# Nanobody variants against a bacterial DUF2200 domain-containing protein

Target sequence: MRQSVFDMKFAKIYPALVQKAERKGRIRAEVDEITAWLTGYSFTQIEEALSSDITYGDFLSNAPAYNSRAELIKGKVCGVQVETIEDPLMKRVRQLDKLVDELAKGKSLEEIKR

Starting nanobody, numbered sequentially along the chain like the target: QVQLVESGGGMVQPGGSLRLSCAASGFTISFYNMSWVRRAPGKGPEWVSTILAYYGIASYADSVKGRFTISRDNAKNTLYLQMNSLKPEDTALYYCATSDPDYIGEYLHWGQGTQVTVSS

Modelled complex:
């Protein structure tokens, strides 16, 4: 059996990211805010994506105005240095993971939004 | 020196329960997709369950869904499989295995397995 994170539905992945933040006392709205900052999606567009069958890969690759400041996201998540990732789509996956990880570790939204 | 050591197998009657453990050393289990795979007598490997790196999303083969629960304890670096309502067809050697967090389904490391026997 083979599964790729790109082929998983956004509606399955995103609640897991929200849960990681919520376990540390953060709220869904904060995850939505950093996601909107990173991708250029509005809160309404994130909600529409959650109600659809789009894949996580399509959500990230179709981002309407992916933030150029994402290049400032550095450091490790899941054992990988984000800034060293060569595959553009995998880099976007880990960039969002890194921001959610920072939120869960208690960073302010101002610190997270470079 | 990656090591995976399964334990908790044994003989049980149909309808019984067992909890399998997989103690990992040499790596951090939450950085990898972790799976249970089983091999019944005379058959090839059959995927049972996976818990994803980072996200912690669990998935199950249809044959075990609702009866088996995969979990991990990151502090103990240990993977678990809770098996309830066991059936004779669950009899198998159960392995834990790791795969790359980005490419699921290609197993990098395997344990030696723990035997589960379900018989009346």

All structures here, and all verdicts on whether a change helps, harms or preserves binding, are computed rather than measured.

## The CDR loops at the target's N-terminal stretch and Cys78 loop

The first candidate is Leu52→Arg + Gly105→His. In the starting nanobody, Leu52 of CDR2 rests against target Met8, while Gly105 of CDR3 grazes target Met1 and Arg2. The pair is predicted to weaken binding greatly, so the start remains the parent, the best design so far on which each candidate is built. No reliable pose emerges. A charge beside the nonpolar methionine may be at fault, but either substitution could be responsible.

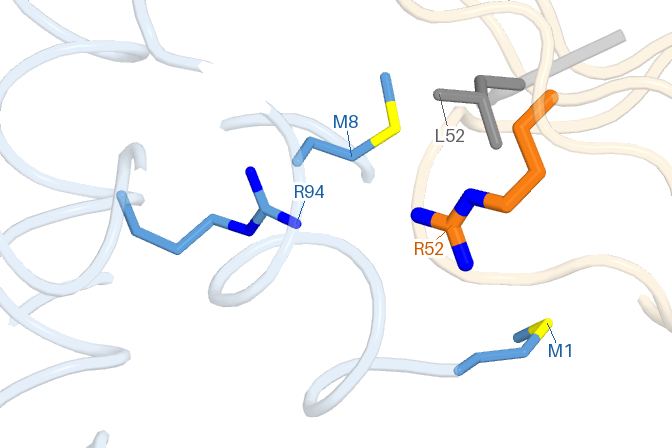
Leu52→Arg near target Met1, Met8 and Arg94, with the old side chain gray, the new one orange and target residues blue. In every panel, a dashed line is a polar contact in that particular model; the text goes by what most predictions agree on, which may be fewer bonds.

Phe31→Gly + Ile104→Leu alters a CDR1 ring lying on target Cys78 and Gly79 and a CDR3 side chain touching target Gln3. It comes out behind in the prediction. Leu104 meets target Ser4 and Phe6, but Gly31 only brushes Cys78, and binder Tyr54 loses its backbone hydrogen bond to target Lys20. These losses plausibly outweigh the new packing.

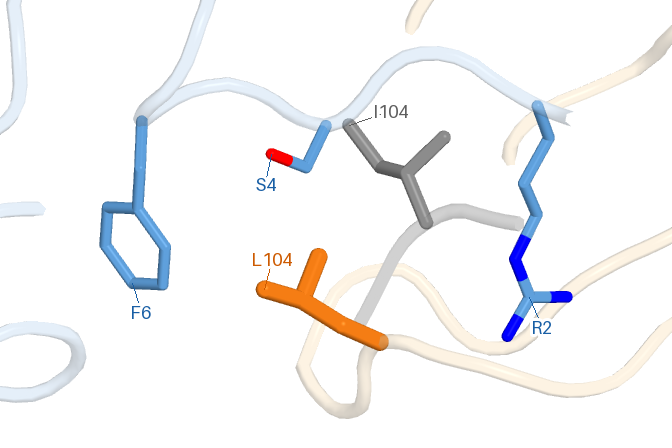
Ile104→Leu with target Arg2, Ser4 and Phe6, the old binder overlaid on the new pose.

Phe31→Ser + Ser59→His replaces the same ring, along with a CDR2 serine that has no consistent target partner. By the model, this candidate is less likely to bind. It cannot be placed with confidence, so contacts do not reveal which substitution matters.

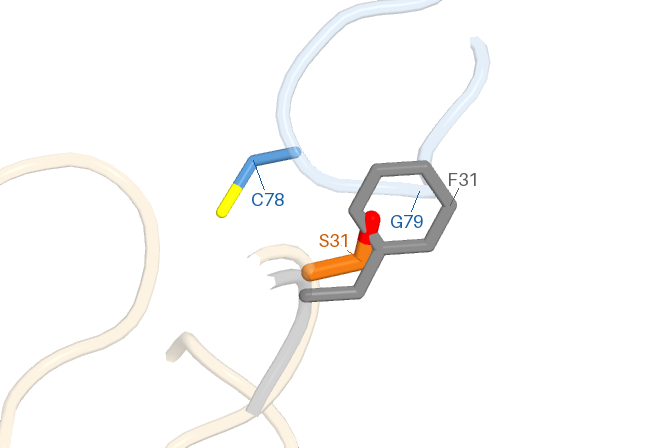
Phe31→Ser beside target Cys78 and Gly79.

Phe31→Asn + Ile104→Asp puts polar groups at the positions touching the target's Cys78 loop and Gln3. The combination is predicted to strengthen binding and becomes the parent. Asn31 keeps the contact with target Cys78 and Gly79, Asp104 forms a salt bridge with target Arg2, and the backbone of binder Gly105 gains a hydrogen bond to that arginine. Charge pairing is a plausible source of the gain, although neither substitution is tested alone.

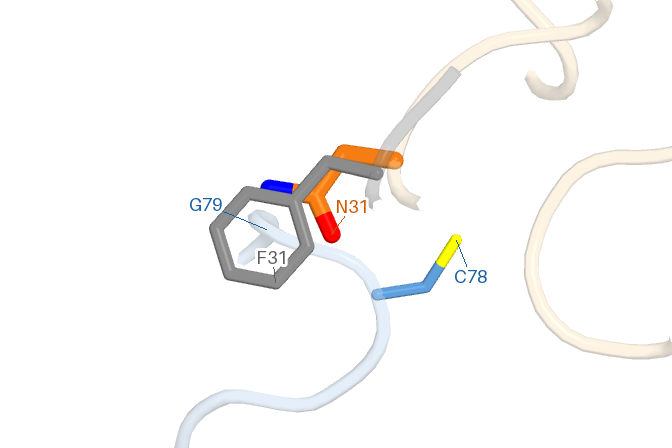
Phe31→Asn beside target Cys78 and Gly79.

Glu106→Asp shortens a CDR3 acid that only skims target Arg2. The substitution is predicted to be tolerated, with no clear benefit, and is not kept. Asp106 makes no lasting contact, suggesting that the glutamate's light touch contributes little.

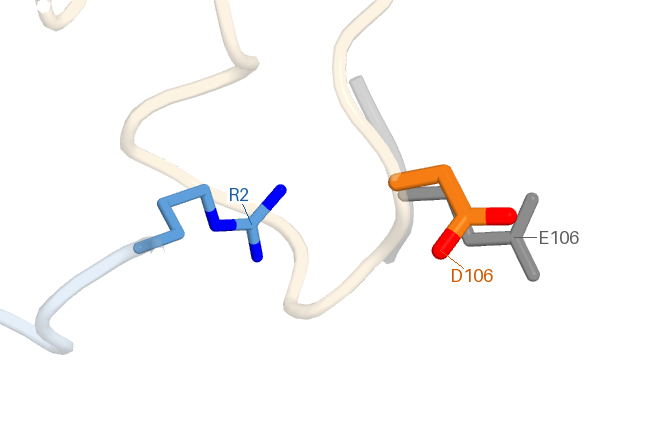
Glu106→Asp with target Arg2.

Asn31→Gln adds one methylene to the CDR1 amide resting on target Cys78 and Gly79. This candidate falls far behind in the prediction. Gln31 retains only a glancing contact with Cys78, while binder Asp102 picks up target Val80. Since the larger phenylalanine also packs against this loop, the trouble probably lies in glutamine's shape or flexibility more than its size.

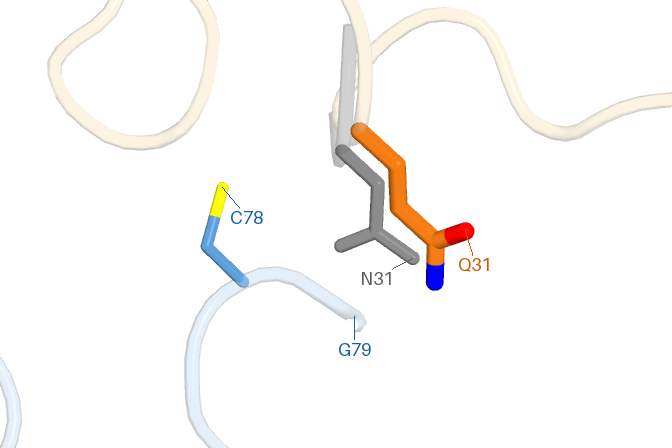
Asn31→Gln beside target Cys78 and Gly79.

## The acidic residues of CDR3

Asp102→Tyr + Asp104→His exchanges two acids. Binder Asp102 touches target Met90 and pairs with target Arg94, while Asp104 pairs with target Arg2. Predicted binding is about unchanged, and the parent stays. Tyr102 spreads over target Val5, Phe6, Met90, Val93 and Arg94, hydrogen bonding to the arginine. His104 lies against target Ser4 and hydrogen bonds to its backbone and to target Asp7. The new interactions may roughly repay the lost salt bridges.

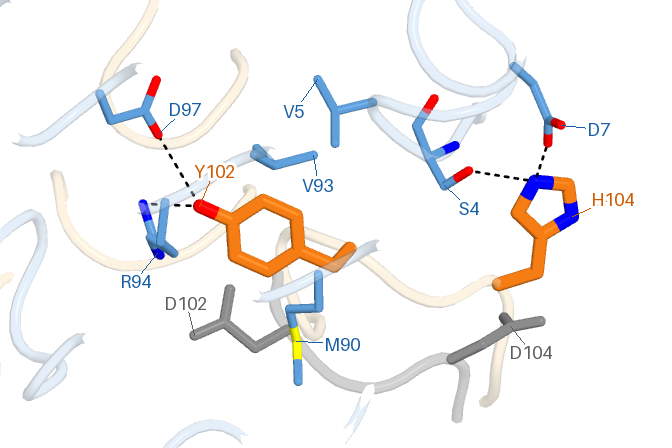
Asp102→Tyr + Asp104→His among target Ser4, Val5, Asp7, Met90, Val93 and Arg94.

Glu106→Arg reverses the charge of the binder residue at the fringe of target Arg2. It comes out level in the prediction and is not carried forward. Arg106 finds no stable partner. With both acids and a base faring alike, this position probably lies outside the working interface.

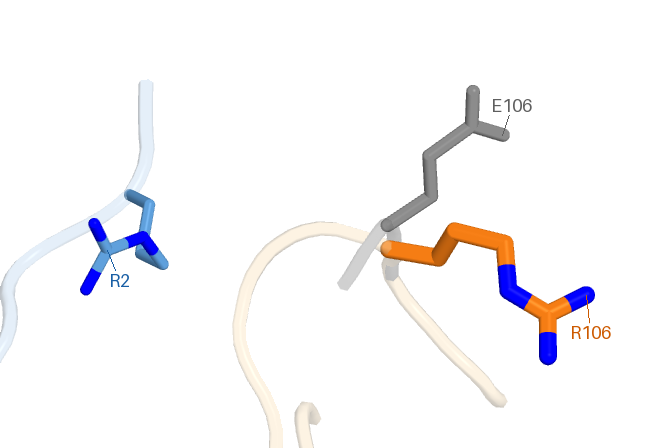
Glu106→Arg with target Arg2.

## CDR2 against the target's helices

Leu52→Tyr + Tyr55→Glu changes two CDR2 residues. Leu52 contacts target Met8, and Tyr55 nestles among target Val5, Ile13, Leu17 and Asp97, with a hydrogen bond to the aspartate. The pair is predicted to be severely damaging, and no dependable pose results. Glutamate would bring a negative charge into a largely nonpolar site beside another acid, although crowding by Tyr52 could also contribute.

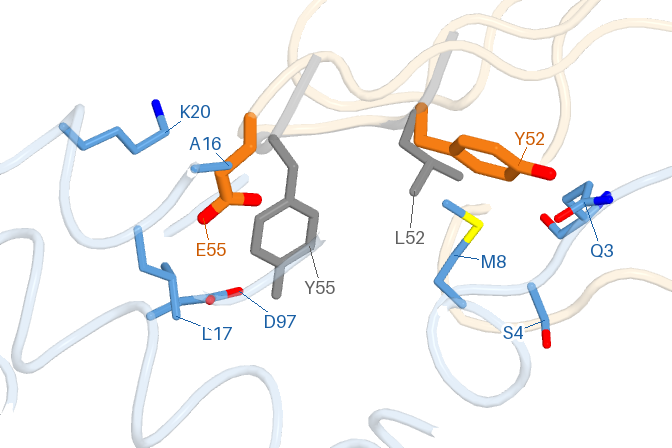
Leu52→Tyr + Tyr55→Glu overlaid on the parent's pose, with target Met8, Ala16, Leu17, Lys20 and Asp97.

Tyr55→Phe + Gly105→Ala removes the hydroxyl from the ring that bonds to target Asp97 and adds a methyl where the binder backbone bonds to target Arg2. By the model, this candidate is much less likely to bind. Its placement is uncertain. Loss of the hydrogen bond to Asp97 is a reasonable explanation, but an effect of alanine on CDR3 cannot be excluded.

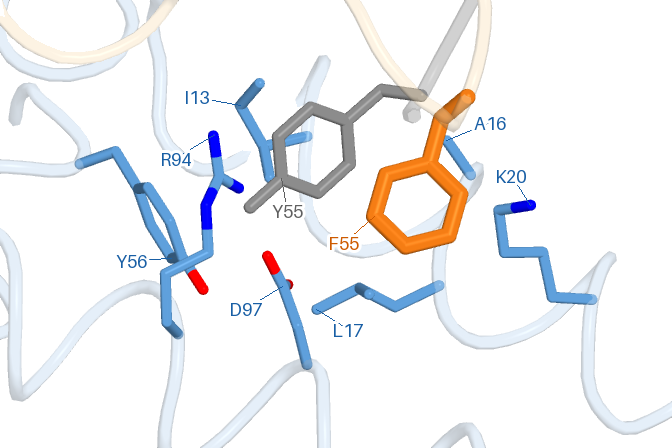
Tyr55→Phe overlaid on the parent's pose, with target Ile13, Leu17, Lys20 and Asp97.

Tyr55→Ile, on its own, puts a branched aliphatic side chain in place of the ring between target Val5, Ile13, Leu17 and Asp97. It is predicted to weaken binding sharply, again leaving no trustworthy pose. Hydrophobicity alone appears insufficient here. The site probably needs tyrosine's reach, flat ring and polar tip in combination.

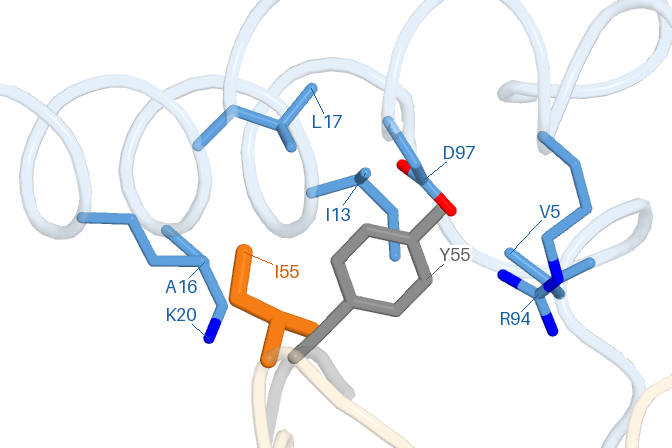
Tyr55→Ile overlaid on the parent's pose, with target Val5, Ile13, Leu17 and Asp97.

## CDR3 and the patch around target Met90

Asp102→Trp places a large aromatic group where the parent's acid touches target Met90 and forms a salt bridge with target Arg94. The substitution is predicted to be advantageous, and this candidate becomes the parent. Trp102 covers target Val5, Phe6, Met90, Val93 and Arg94. Burying this mostly nonpolar patch seems worth more than the salt bridge. Tyrosine reaches the same residues without a net gain, but its accompanying Asp104→His prevents a direct comparison.

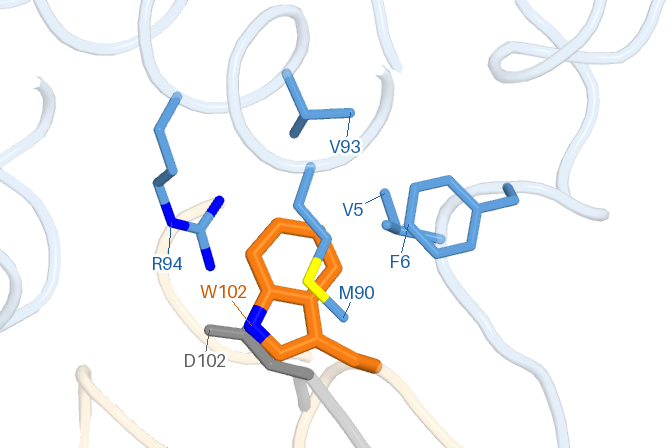
Asp102→Trp with target Val5, Phe6, Met90, Val93 and Arg94, the old binder overlaid on the new pose.

Trp102→Phe + Glu106→Asp shrinks the ring on that patch and shortens an acid that now has no regular target contact. The prediction puts it on a par with the parent, which keeps Trp102 and Glu106. Phe102 reaches the same target residues as tryptophan, while Asp106 grazes target Arg2 and binder Ser99 settles against it. The patch appears to accept aromatic rings of different sizes.

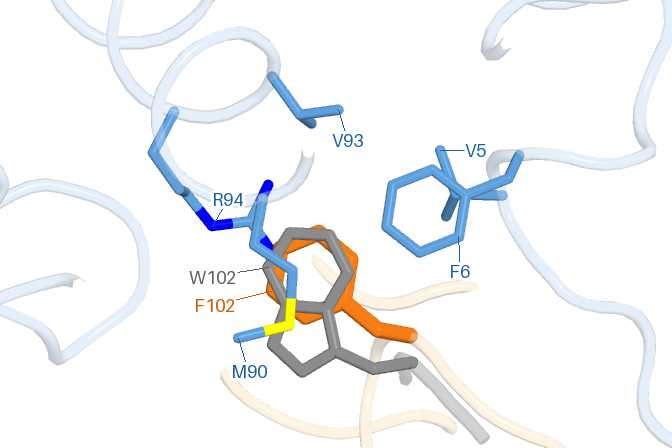
Trp102→Phe with target Val5, Phe6, Met90, Val93 and Arg94.

Tyr103→Asp swaps the neighboring CDR3 ring, which leans on target Met90, for a short acid. Binding is predicted to weaken. Asp103 holds no steady contact, and binder Trp102 loses touch with target Val93 and Arg94. Tyr103 may therefore both cover the methionine and help position the tryptophan.

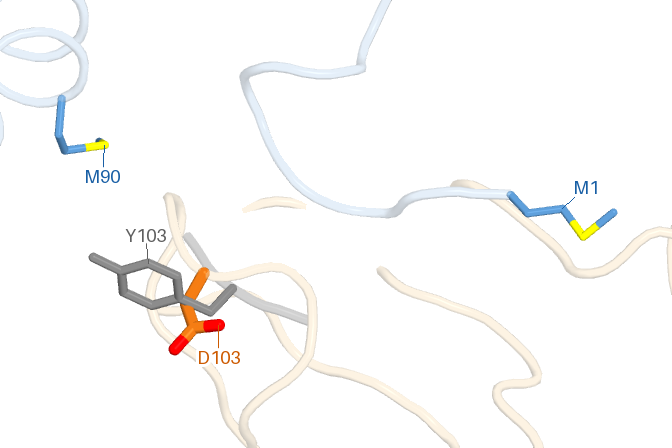
Tyr103→Asp with target Met1 and Met90.

Pro101→Asn replaces a CDR3 proline in faint contact with target Val5 and Arg94. The candidate comes out behind in the prediction. Asn101 packs against target Cys78 and hydrogen bonds to its backbone, yet binder Trp102 loses target Phe6, Val93 and Arg94. Proline's rigidity probably holds the loop in a shape that seats the tryptophan.

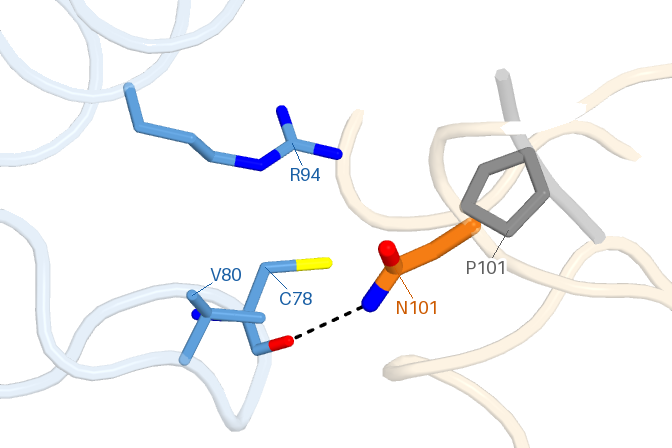
Pro101→Asn with target Cys78, Val80 and Arg94.

## Around the aromatic residues of CDR2 and CDR3

Ala53→Ile + Gly105→Trp enlarges two small residues. Ala53 of CDR2 just reaches target Cys78, and Gly105 has no persistent contact in this parent. The pair is predicted to be highly damaging. The pose shifts, with Trp105 on target Phe6, Asp87 and Met90 and Ile53 lacking a steady partner. Binder Trp47, Ser59 and Pro101 gain contacts, but Asn31 loses its hold on target Cys78 and Gly79, and Trp102 loses Phe6. The two CDR3 tryptophans may compete for one patch, though Ile53 could share the blame.

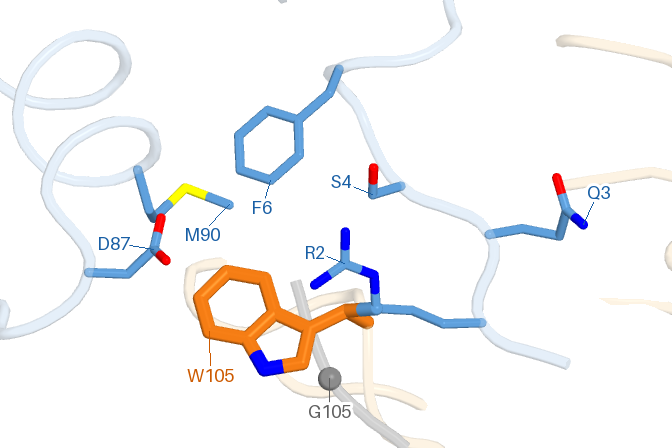
Gly105→Trp with target Arg2, Phe6, Asp87 and Met90, the old binder overlaid on the new pose.

Ile57→Glu introduces a charge where CDR2 lies against target Met8, Lys12, Ile13 and Ala16. By the model, binding becomes far less likely, and no convincing pose is found. Despite the nearby lysine, this surface is mainly nonpolar, so burying a carboxylate there is probably costly.

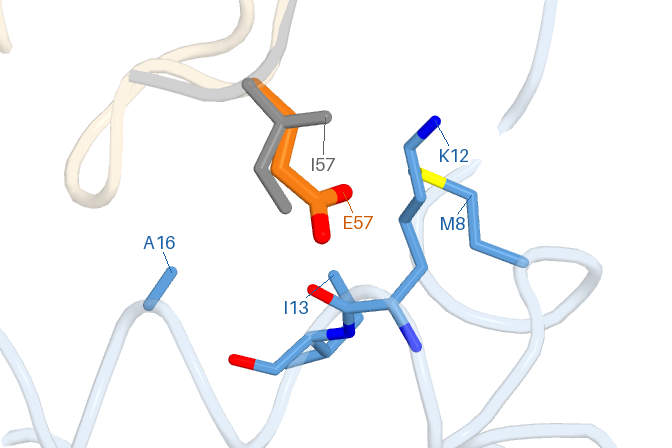
Ile57→Glu overlaid on the parent's pose, with target Met8, Lys12, Ile13 and Ala16.

Gly105→Thr adds a small branched side chain at a CDR3 position with no settled target contact. It is predicted to be tolerated, without an advantage, and the parent stands. Thr105 brushes target Arg2, which also gains a salt bridge and a backbone hydrogen bond from binder Asp104 and a hydrogen bond from binder Tyr107. Such polar bonds near a chain end may do little more than replace bonds to water.

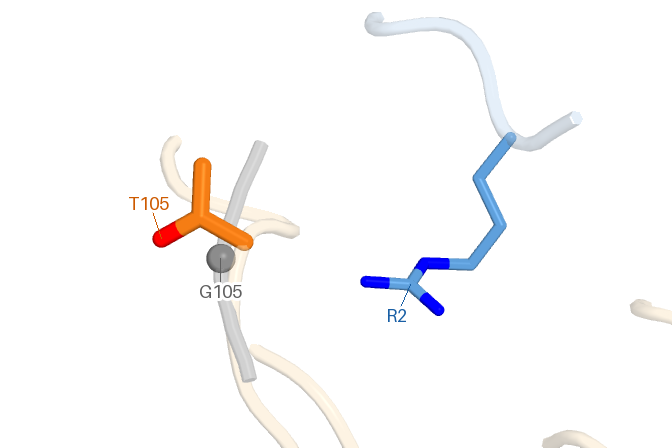
Gly105→Thr with target Arg2.

Ala53→Met + Tyr103→Trp lengthens the residue skimming target Cys78 and enlarges the ring on target Met90. This candidate lands far behind in the prediction. Neither new side chain keeps a steady target contact. Binder Tyr55 gains a hydrogen bond to target Arg94, but binder Asn31 loses its bond to the backbone of target Gly79. That bond disappears in both candidates that enlarge Ala53, hinting that bulk there disturbs CDR1, although neither isolates the effect.

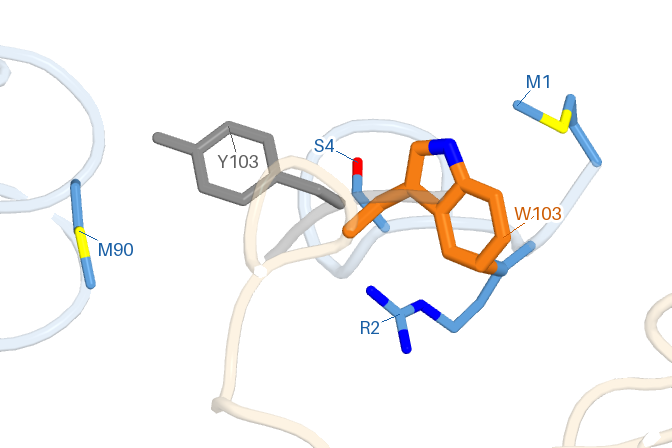
Tyr103→Trp with target Met1, Arg2, Ser4 and Met90.

## The whole interface

The best design carries Phe31→Asn + Asp102→Trp + Ile104→Asp. It comes out far ahead of the start in the prediction, with a confidently modelled interface.

Its sequence: QVQLVESGGGMVQPGGSLRLSCAASGFTISNYNMSWVRRAPGKGPEWVSTILAYYGIASYADSVKGRFTISRDNAKNTLYLQMNSLKPEDTALYYCATSDPWYDGEYLHWGQGTQVTVSS

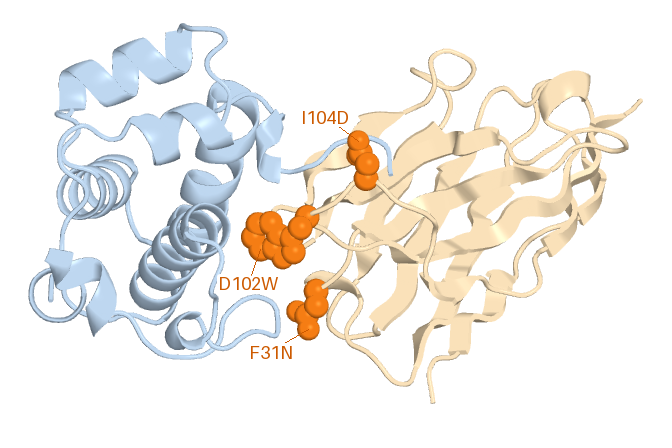
The final complex, with the target pale blue, the binder pale orange and the side chains that differ from the start as orange spheres.

The predictions favor a binder anchored on the target's helices by CDR2 and CDR3. In CDR2, they favor tyrosine at 55, packed among target Val5, Ile13 and Leu17 and hydrogen bonded to target Asp97, with nonpolar side chains at 52 and 57 around target Met8. Binder Tyr54 adds packing and hydrogen bonds at target Lys20 and Asp97, though it is never varied.

In CDR3, they favor an aromatic ring at 102 on target Val5, Phe6, Met90, Val93 and Arg94, with tryptophan and phenylalanine faring similarly, flanked by Pro101 and Tyr103. In CDR1, asparagine at 31 suits target Cys78 and Gly79. Binder Asp104 arrives together with it, but its salt bridge is not a steady feature of the best design. Position 106 accepts either charge, and 105 accepts threonine.

The predictions argue against acids at binder positions 55, 57 and 103, isoleucine at 55 and glutamine at 31. Phenylalanine at 55 and added bulk at 52, 53 or 105 also look risky, although these, like the acid at 55, fare badly only in paired substitutions. New contacts at the edge of the interface are not expected to make up for unseating Trp102 or Asn31.